# Fitting a nanobody to a DUF4431 protein

The surface this nanobody covers belongs to a DUF4431 domain-containing protein from Acinetobacter. It is built mainly from two stretches of strand and loop. One displays acidic side chains, leucines and a lysine, while the other offers an isoleucine, a tyrosine and an aspartate, with a phenylalanine nearby.

Target sequence: MMNLKLILISFLFCSKVFALEQNSYIGQIQVEKFENEQNKTIKYDVISLKNPQNIYIPDEDLNLKNIKKIQLNYMDRKFKIVYKKPAKIICKDLYSADSIYHYTDVICIVDKILYK

Starting nanobody: EVQLVESGGGLVKPGGSLRLSCAASGFTFSDYNMAWFRQAPGKEREFVSAIYTDGDQLYARSVKGRFTISRDNAKNSLYLQMNSLRAEDTAVYYCAATKGGSTVAAVHRYQYWGQGTLVTVSS

Predicted complex (target, then binder):
């Protein structure tokens, strides 16, 4: 008999695998700028999607429509960034904008960047 | 001149209900995605709910099932029905507008803001 902890771990693991398969995006990495109220320029990276997409964020039960740009969160990892070159971004996770540090509706925690 | 004017805030006990309204003028209301944000003391302004130009609705997880957003394009008005209110819902609630397109959750993308209406949920 499979105990409850094993069942819960299997369910959570399966959910993460499905999210990773759904979390790849094709486009070009660009630097965007936002001027804050203190006249400081804030820079952040986005992937500008080749085709706009509707994006569902399962952990938030949130369906965001016609997304053209996704802000990239590299965490403390270093990636080779080649701007304005066709790329495929694989996101470890997605979440919606929930703070003043977010400039697009969808934020990608980057796992891999593949250039063509 | 664009104006967004919220009303309907007040003091209510936990479990109670309030209905917020936002009267809009100075732009073509039906072309705009509309949203409610809220800001509690000492916290950042946070997304509550949005309604797209086509009527599709979005809710933050913390309010889904308790709050209902709606719009009346003929009256240039946005509404938020708030049920089952909790102490953590205490905040100033803001009406906001951004011209149609994809962006509804990112606070920096809203062009027009109301002055806010205070909702206090307290025993």
């Amino acid at each position: 008999m499979m105990n409850l902890k094993l069942i819960l771990i299997s369910f959570l693991f399966c959910s993460k695998v499905f999210a990773l398969e759904q979390n790849s995006y094709i486009g070009q990495i660009q630097v965007e700028k936002f001027e804050n109220e203190q006249n400081k320029t804030i820079k952040y990276d986005v992937i500008s999607l080749k085709n706009p997409q509707n994006i569902y964020i399962p952990d938030e039960d949130l369906n965001l429509k016609n997304i053209k740009k996704i802000q990239l969160n590299y965490m403390d990892r270093k990636f080779k960034i080649v701007y304005k070159k066709p790329a495929k971004i694989i996101c470890k996770d997605l979440y919606s904008a929930d703070s003043i540090y977010h400039y697009t509706d969808v934020i990608c925690i980057v796992d891999k960047i593949l250039y063509k | 001149e664009v104006q967004l004017v919220e009303s309907g805030g007040g003091l209510v006990k936990p479990g109670g209900s309030l209905r917020l309204s936002c009267a809009a003028s100075g732009f073509t209301f039906s072309d705009y995605n509309m949203a409610w944000f809220r800001q509690a003391p000492g916290k950042e302004r946070e997304f509550v709910s949005a309604i797209y130009t086509d009527g599709d609705q979005l809710y933050a997880r913390s309010v889904k099932g308790r709050f209902t957003i709606s719009r009346d394009n003929a009256k240039n008005s946005l509404y938020l029905q708030m049920n089952s209110l909790r102490a953590e819902d205490t905040a100033v609630y803001y009406c906001a507008a951004t011209k149609g397109g994809s962006t509804v959750a990112a606070v920096h993308r809203y062009q027009y803001w109301g002055q806010g209406t205070l909702v206090t949920v307290s025993s």

All structures and binding changes described here are computed, and none has been measured. Numbering runs sequentially along each chain and follows no antibody convention. Each round alters the baseline, the best design so far. Substitutions are always in the binder, whose three variable loops are CDR1, CDR2 and CDR3, and target residues are identified as such.

## Round 1: Positions 104 and 105

After V to H at position 104 and A to N at position 105, predicted affinity is lower. Both original CDR3 residues hydrogen-bond to target D105 through their backbones. The variant cannot be placed reliably on the target, so its contacts are unknown. Larger side chains may disturb this close approach, though either could be responsible. The baseline stays.

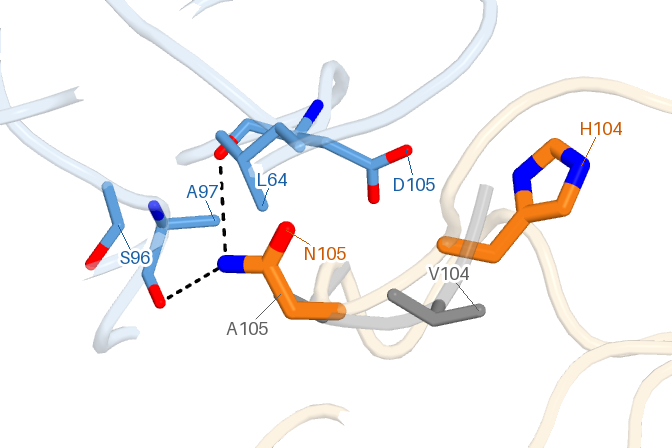
V to H at position 104 and A to N at position 105, with old side chains gray, new ones orange, and target L64, S96, A97 and D105 blue. These views use one predicted model apiece and draw its polar contacts as dashes; the text follows the consensus of the predictions, so the two can differ.

## Round 2: Positions 59 and 102

Engineered into the baseline, Y to R at position 59 and S to G at position 102 greatly loosen predicted binding. In CDR2, Y59 only grazes target L62, while S102 in CDR3 rests against target N66 and hydrogen-bonds to its backbone. Glycine may leave the loop too flexible, but no dependable structure emerges to support this. Neither substitution is kept.

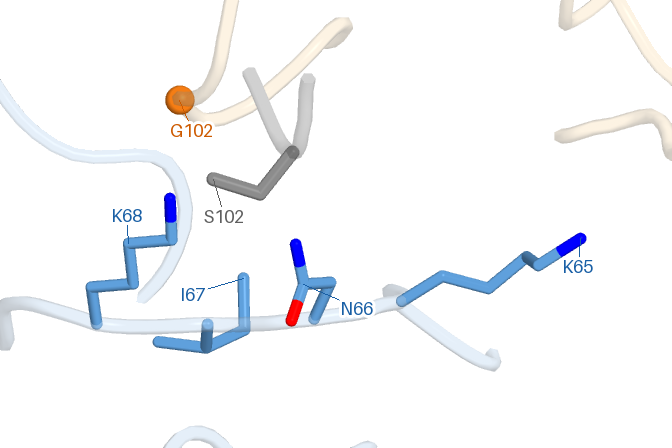
S to G at position 102, overlaid on the baseline pose beside target K65, N66, I67 and K68.

## Round 3: Positions 54 and 108

The computed outcome for D to Q at position 54 with H to Y at position 108 is a large loss against the baseline. D54 in CDR2 forms a salt bridge with target K65, which neutral glutamine cannot reproduce. H108 in CDR3 lies against target F34 and Y103 and hydrogen-bonds to the backbone of target I100, where tyrosine may be too large. The variant's placement is uncertain, and it is dropped.

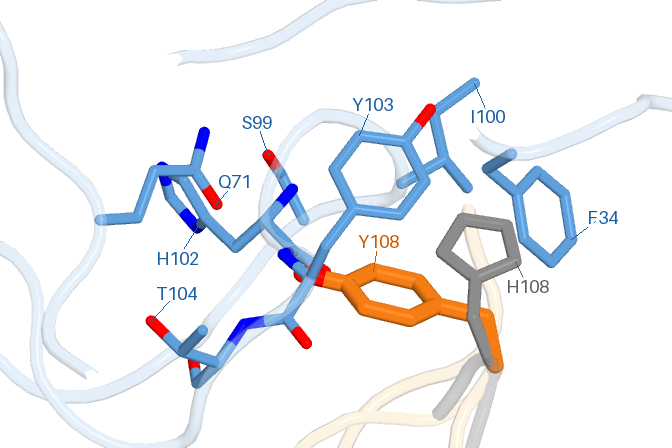
H to Y at position 108, overlaid on the baseline pose near target F34, I100, H102 and Y103.

## Round 4: Positions 103 and 106

According to the model, T to Q at position 103 with A to P at position 106 likely diminishes binding sharply. In CDR3, T103 touches target D105, while A106 meets target Y103 and T104 and makes a backbone hydrogen bond to that same aspartate. Proline has no amide hydrogen to donate, a plausible cause that this poorly placed double variant cannot establish. The baseline stands.

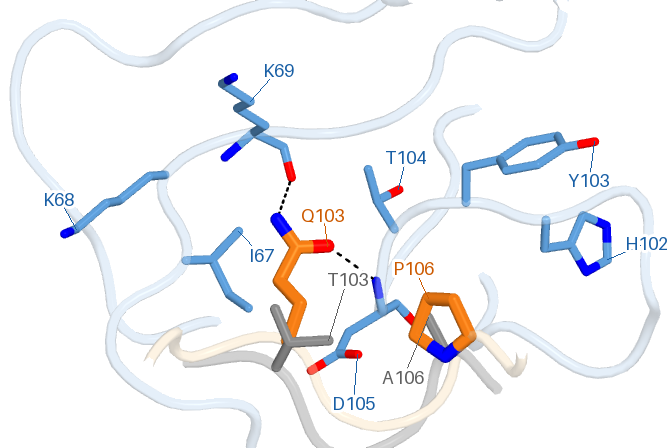
T to Q at position 103 and A to P at position 106, near target Y103, T104 and D105.

## Round 5: Position 104

After V to R at position 104, predicted affinity is much lower. This time the loss belongs to a single substitution. Although no clear binding geometry emerges, a long, charged side chain may prevent the backbone from settling against target D105, even though the two charges are opposite. Valine stays.

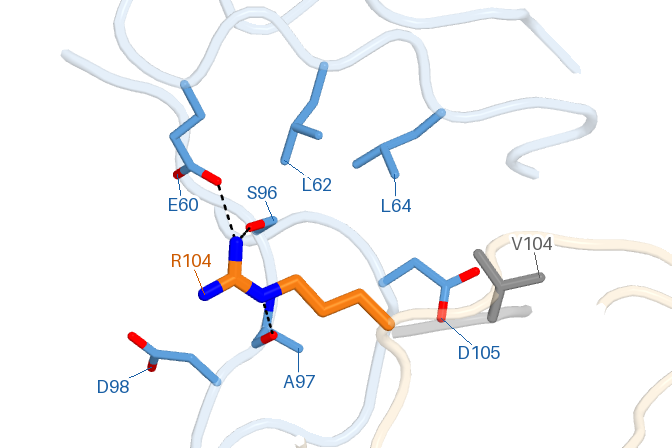
V to R at position 104, with target E60, L62, L64, D98 and D105.

## Round 6: Positions 58 and 109

Built into the baseline, L to Y at position 58 and R to Y at position 109 greatly loosen modelled binding. L58 in CDR2 sits against target L62 and L64. R109 in CDR3 forms a salt bridge with target E32 and hydrogen bonds with target Y44 and the target Y103 backbone. Tyrosine may crowd the first site and lacks the charge for the second, but the variant's contacts are unresolved. Both are discarded.

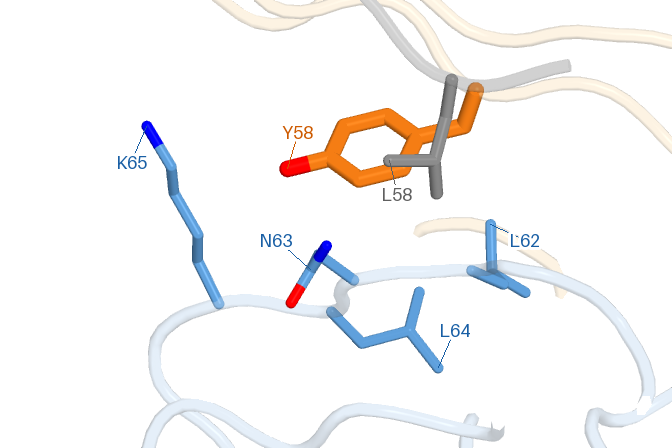
L to Y at position 58, beside target L62, N63, L64 and K65.

## Round 7: Positions 58 and 103

Compared with the baseline, the predicted outcome for L to R at position 58 with T to Q at position 103 is a loss. Arginine brings charge to a position facing the target's leucines, and glutamine lengthens a side chain resting on target D105. Either could be costly, and no trustworthy complex separates them. The baseline is unchanged.

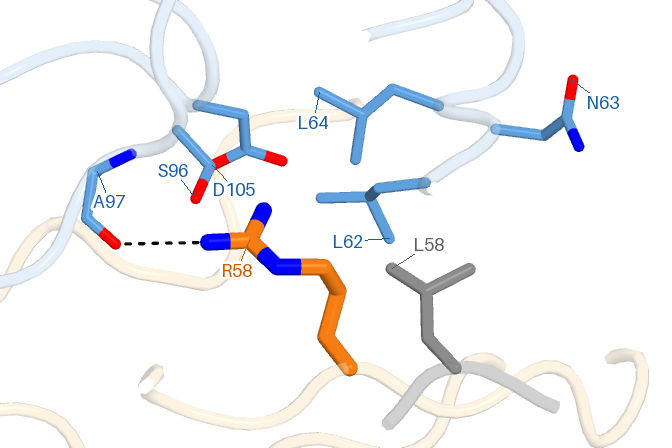
L to R at position 58, near target L62, N63 and L64.

## Round 8: Positions 52 and 58

The model indicates that Y to K at position 52 with L to Y at position 58 likely diminishes binding. Y52 in CDR2 lies along target K65 and hydrogen-bonds to its backbone. A lysine here could repel that target lysine, while tyrosine may again fit poorly beside the target's leucines. Without a settled pose these remain inferences. Neither substitution advances.

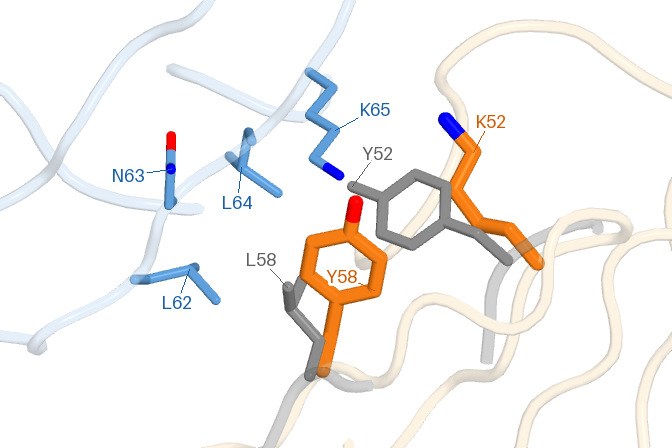
Y to K at position 52 and L to Y at position 58, beside target L62, L64 and K65.

## Round 9: Positions 58 and 108

After L to V at position 58 and H to P at position 108, predicted affinity is higher. The shorter V58 keeps target L62 but gives up packing against target L64. P108 retains target F34 and Y103 and exchanges histidine's hydrogen bond to target I100 for packing against it. Elsewhere, binder E44 stops packing against target I100, as does binder T103 against target D105.

Proline's compact, nonpolar ring plausibly suits this hydrophobic patch and may stiffen the loop, although the gain belongs to the pair. This variant becomes the baseline.

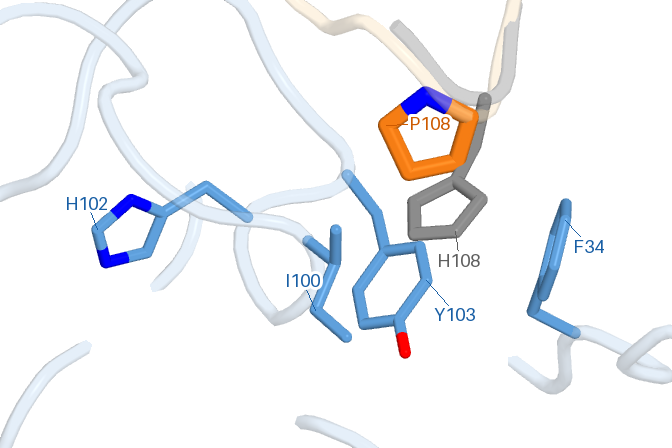
H to P at position 108, among target F34, I100, H102 and Y103.

## Round 10: Positions 106 and 108

Introduced into this baseline, A to H at position 106 and P to V at position 108 severely loosen predicted binding. Histidine may be too large where alanine meets target Y103 and T104. Valine keeps position 108 nonpolar but removes proline's backbone constraint. The model finds no convincing arrangement, and both substitutions are dropped.

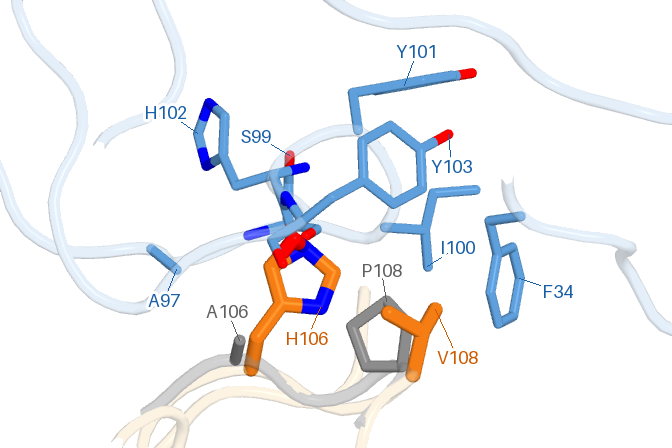
A to H at position 106 and P to V at position 108, near target F34, A97, I100 and Y103.

## Round 11: Positions 104 and 109

The modelled outcome for V to Y at position 104 with R to D at position 109 is a large loss. Aspartate reverses the charge that pairs with target E32, and tyrosine adds bulk where the backbone approaches target D105. Repulsion and crowding are both plausible, though the variant's position is undetermined. The baseline holds.

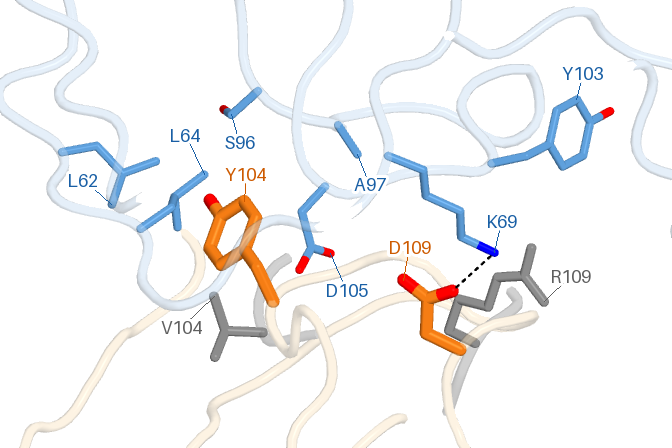
V to Y at position 104 and R to D at position 109, with target L62, L64, Y103 and D105.

## Round 12: Position 105

By the model's account, A to T at position 105 likely enhances binding. Threonine preserves the backbone hydrogen bond to target D105 and adds a bond from its hydroxyl, which may explain the gain. Its neighbours adjust: binder T103 regains target D105 and binder R109 packs against target Y103, while A106 loses its contact with target T104 and its bond to target D105. T105 joins the baseline.

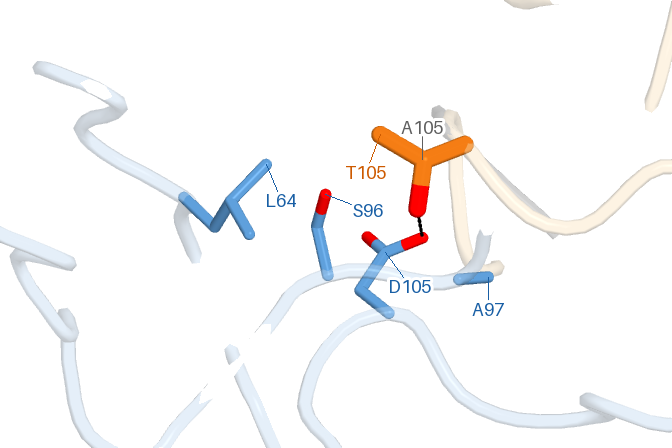
A to T at position 105, with target L64, S96, A97 and D105.

## Round 13: Position 106

After A to T at position 106, computed affinity is much lower. The baseline alanine rests against target Y103. Threonine branches directly beside the backbone and probably needs more room than this site offers, though no reliable complex is available to show a clash. Alanine stays.

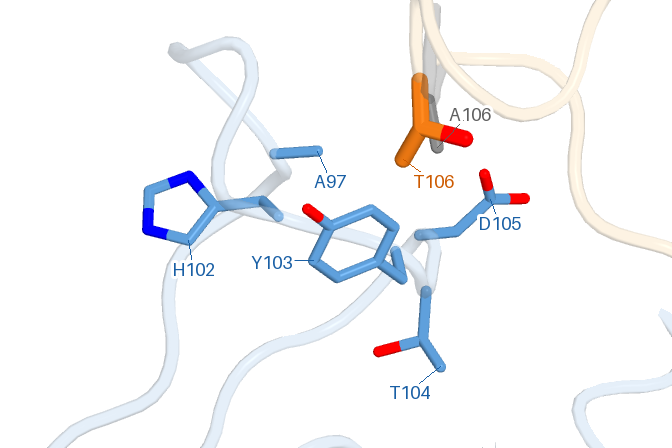
A to T at position 106, near target H102, Y103, T104 and D105.

## Round 14: Positions 58 and 108

Engineered into the baseline, V to H at position 58 and P to Y at position 108 greatly loosen predicted binding. V58 now only brushes target L62, N63 and L64, whereas P108 nestles against target F34, I100 and Y103. The new contacts are uncertain, but the result echoes round 3, suggesting that tyrosine fits this patch poorly. Neither is retained.

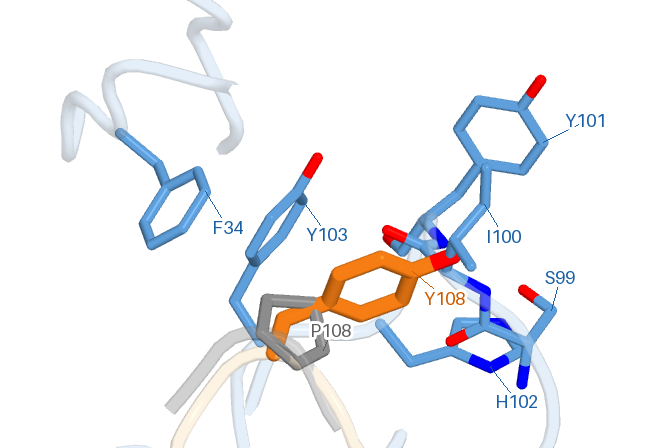
P to Y at position 108, overlaid on the baseline pose near target F34, I100 and Y103.

## Round 15: Positions 31 and 105

Against the baseline, the predicted outcome for D to T at position 31 with T to I at position 105 is a large gain. Isoleucine gives up the hydroxyl bond, keeps the backbone bond to target D105, and packs against target L64, A97 and D105. Binder A106 recovers target T104 and its backbone bond to target D105, while binder R109 stops packing against target Y103.

Position 31, in CDR1, makes no lasting contact before or after. Nonpolar packing that joins the two target stretches is therefore the likelier explanation, although isoleucine is not tested alone. Both substitutions enter the baseline.

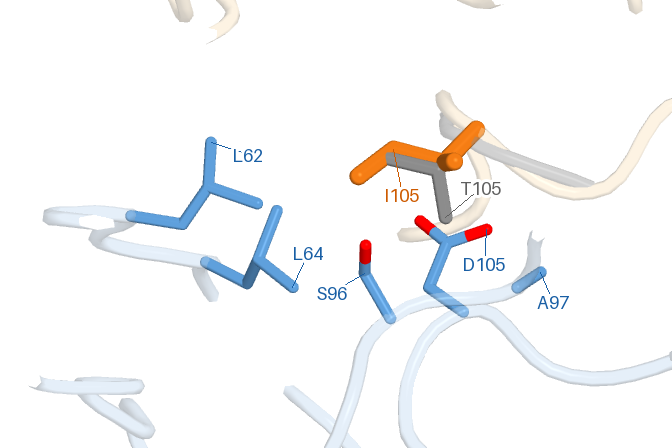
T to I at position 105, among target L62, L64, S96, A97 and D105.

## Round 16: Position 106

The model suggests that A to S at position 106 likely has little effect on binding. Serine keeps the contact with target Y103 and the backbone bond to target D105. It loses packing against target T104 but hydrogen-bonds to the target H102 backbone, apparently an even trade. The baseline keeps alanine.

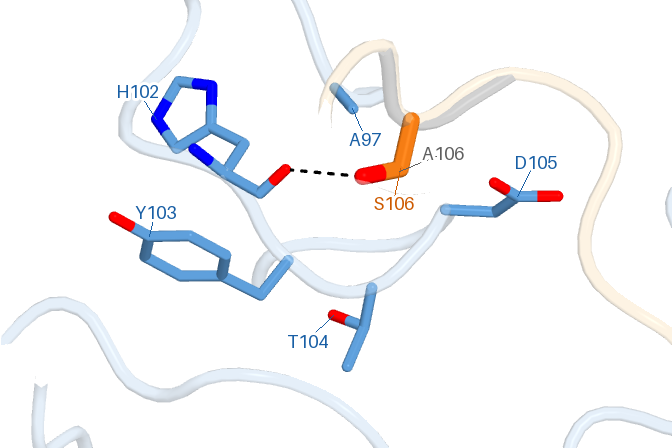
A to S at position 106, near target H102, Y103, T104 and D105.

## Round 17: Positions 56 and 105

After D to V at position 56 and I to Y at position 105, expected affinity is far lower. Valine cannot supply the salt bridge that D56 in CDR2 makes with target K65, and tyrosine may overfill the space beside target L64 and A97. With no secure pose, the causes remain entangled. The baseline stays.

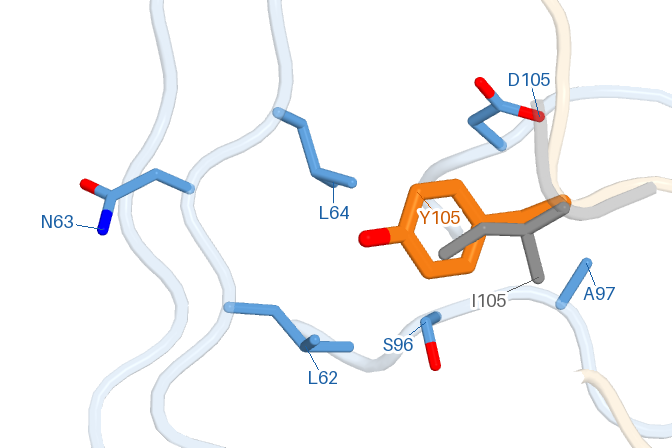
I to Y at position 105, with target L62, L64, A97 and D105.

## Round 18: Positions 56 and 102

Added to the baseline, D to E at position 56 and S to L at position 102 loosen predicted binding. E56 maintains the packing and salt bridge with target K65. L102 still touches target N66 but loses the hydrogen bond to its backbone, and binder Y52 loses its bond to the target K65 backbone. These losses seem to outweigh a new contact between binder I105 and target S96. Neither substitution is kept.

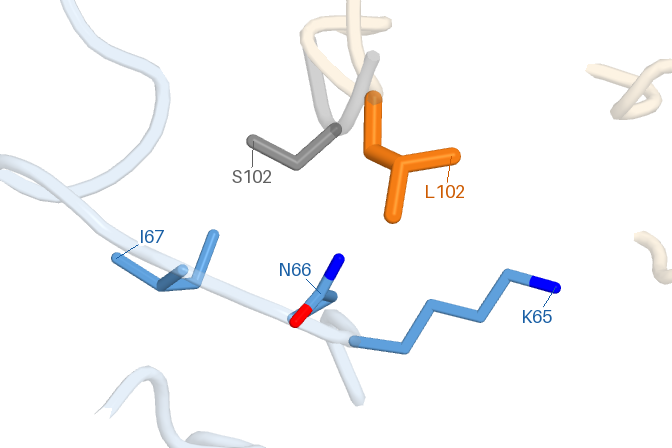
S to L at position 102, beside target K65, N66 and I67.

## What the target wants from a binder

The best design comes from round 15. It carries T31, V58, I105 and P108, has a confidently modelled interface, and is predicted to bind far better than the starting nanobody.

Final sequence: EVQLVESGGGLVKPGGSLRLSCAASGFTFSTYNMAWFRQAPGKEREFVSAIYTDGDQVYARSVKGRFTISRDNAKNSLYLQMNSLRAEDTAVYYCAATKGGSTVIAVPRYQYWGQGTLVTVSS

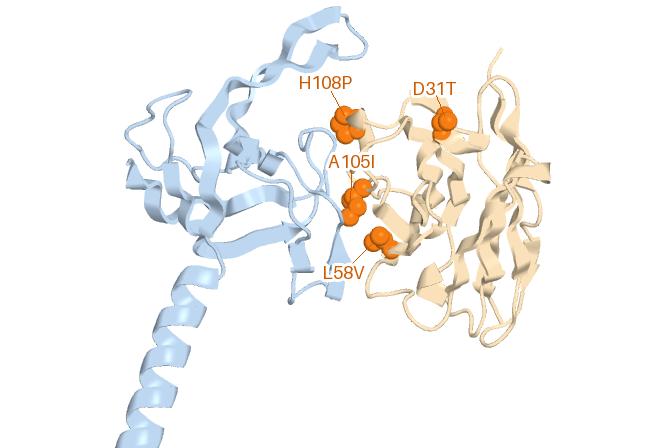
The final complex, with the target pale blue, the binder pale orange, and side chains that differ from the start as orange spheres.

The predictions favor a CDR3 whose backbone at positions 104 to 106 hydrogen-bonds to target D105, with side chains sized to permit that approach. They favor valine over arginine at 104, and alanine or serine over threonine at 106. At 105, threonine improves on alanine, and the best design uses isoleucine to reach target L64 and A97. Proline at 108, against target F34, I100, H102 and Y103, is favored together with a compact valine at 58.

Around this core, the predictions favor preserving the polar contacts: Y52, D54 and D56 with target K65, S102 with target N66, and R109 with target Y44 and Y103. Framework residues R61 and K64, never varied, hold the target stretch from P58 to D61.

Variants that remove these polar partners, put larger residues at 58 or 104, or place tyrosine at 105 or 108 are all predicted to bind less well. Most carry paired substitutions, so these cautions are less certain than those against arginine at 104 and threonine at 106.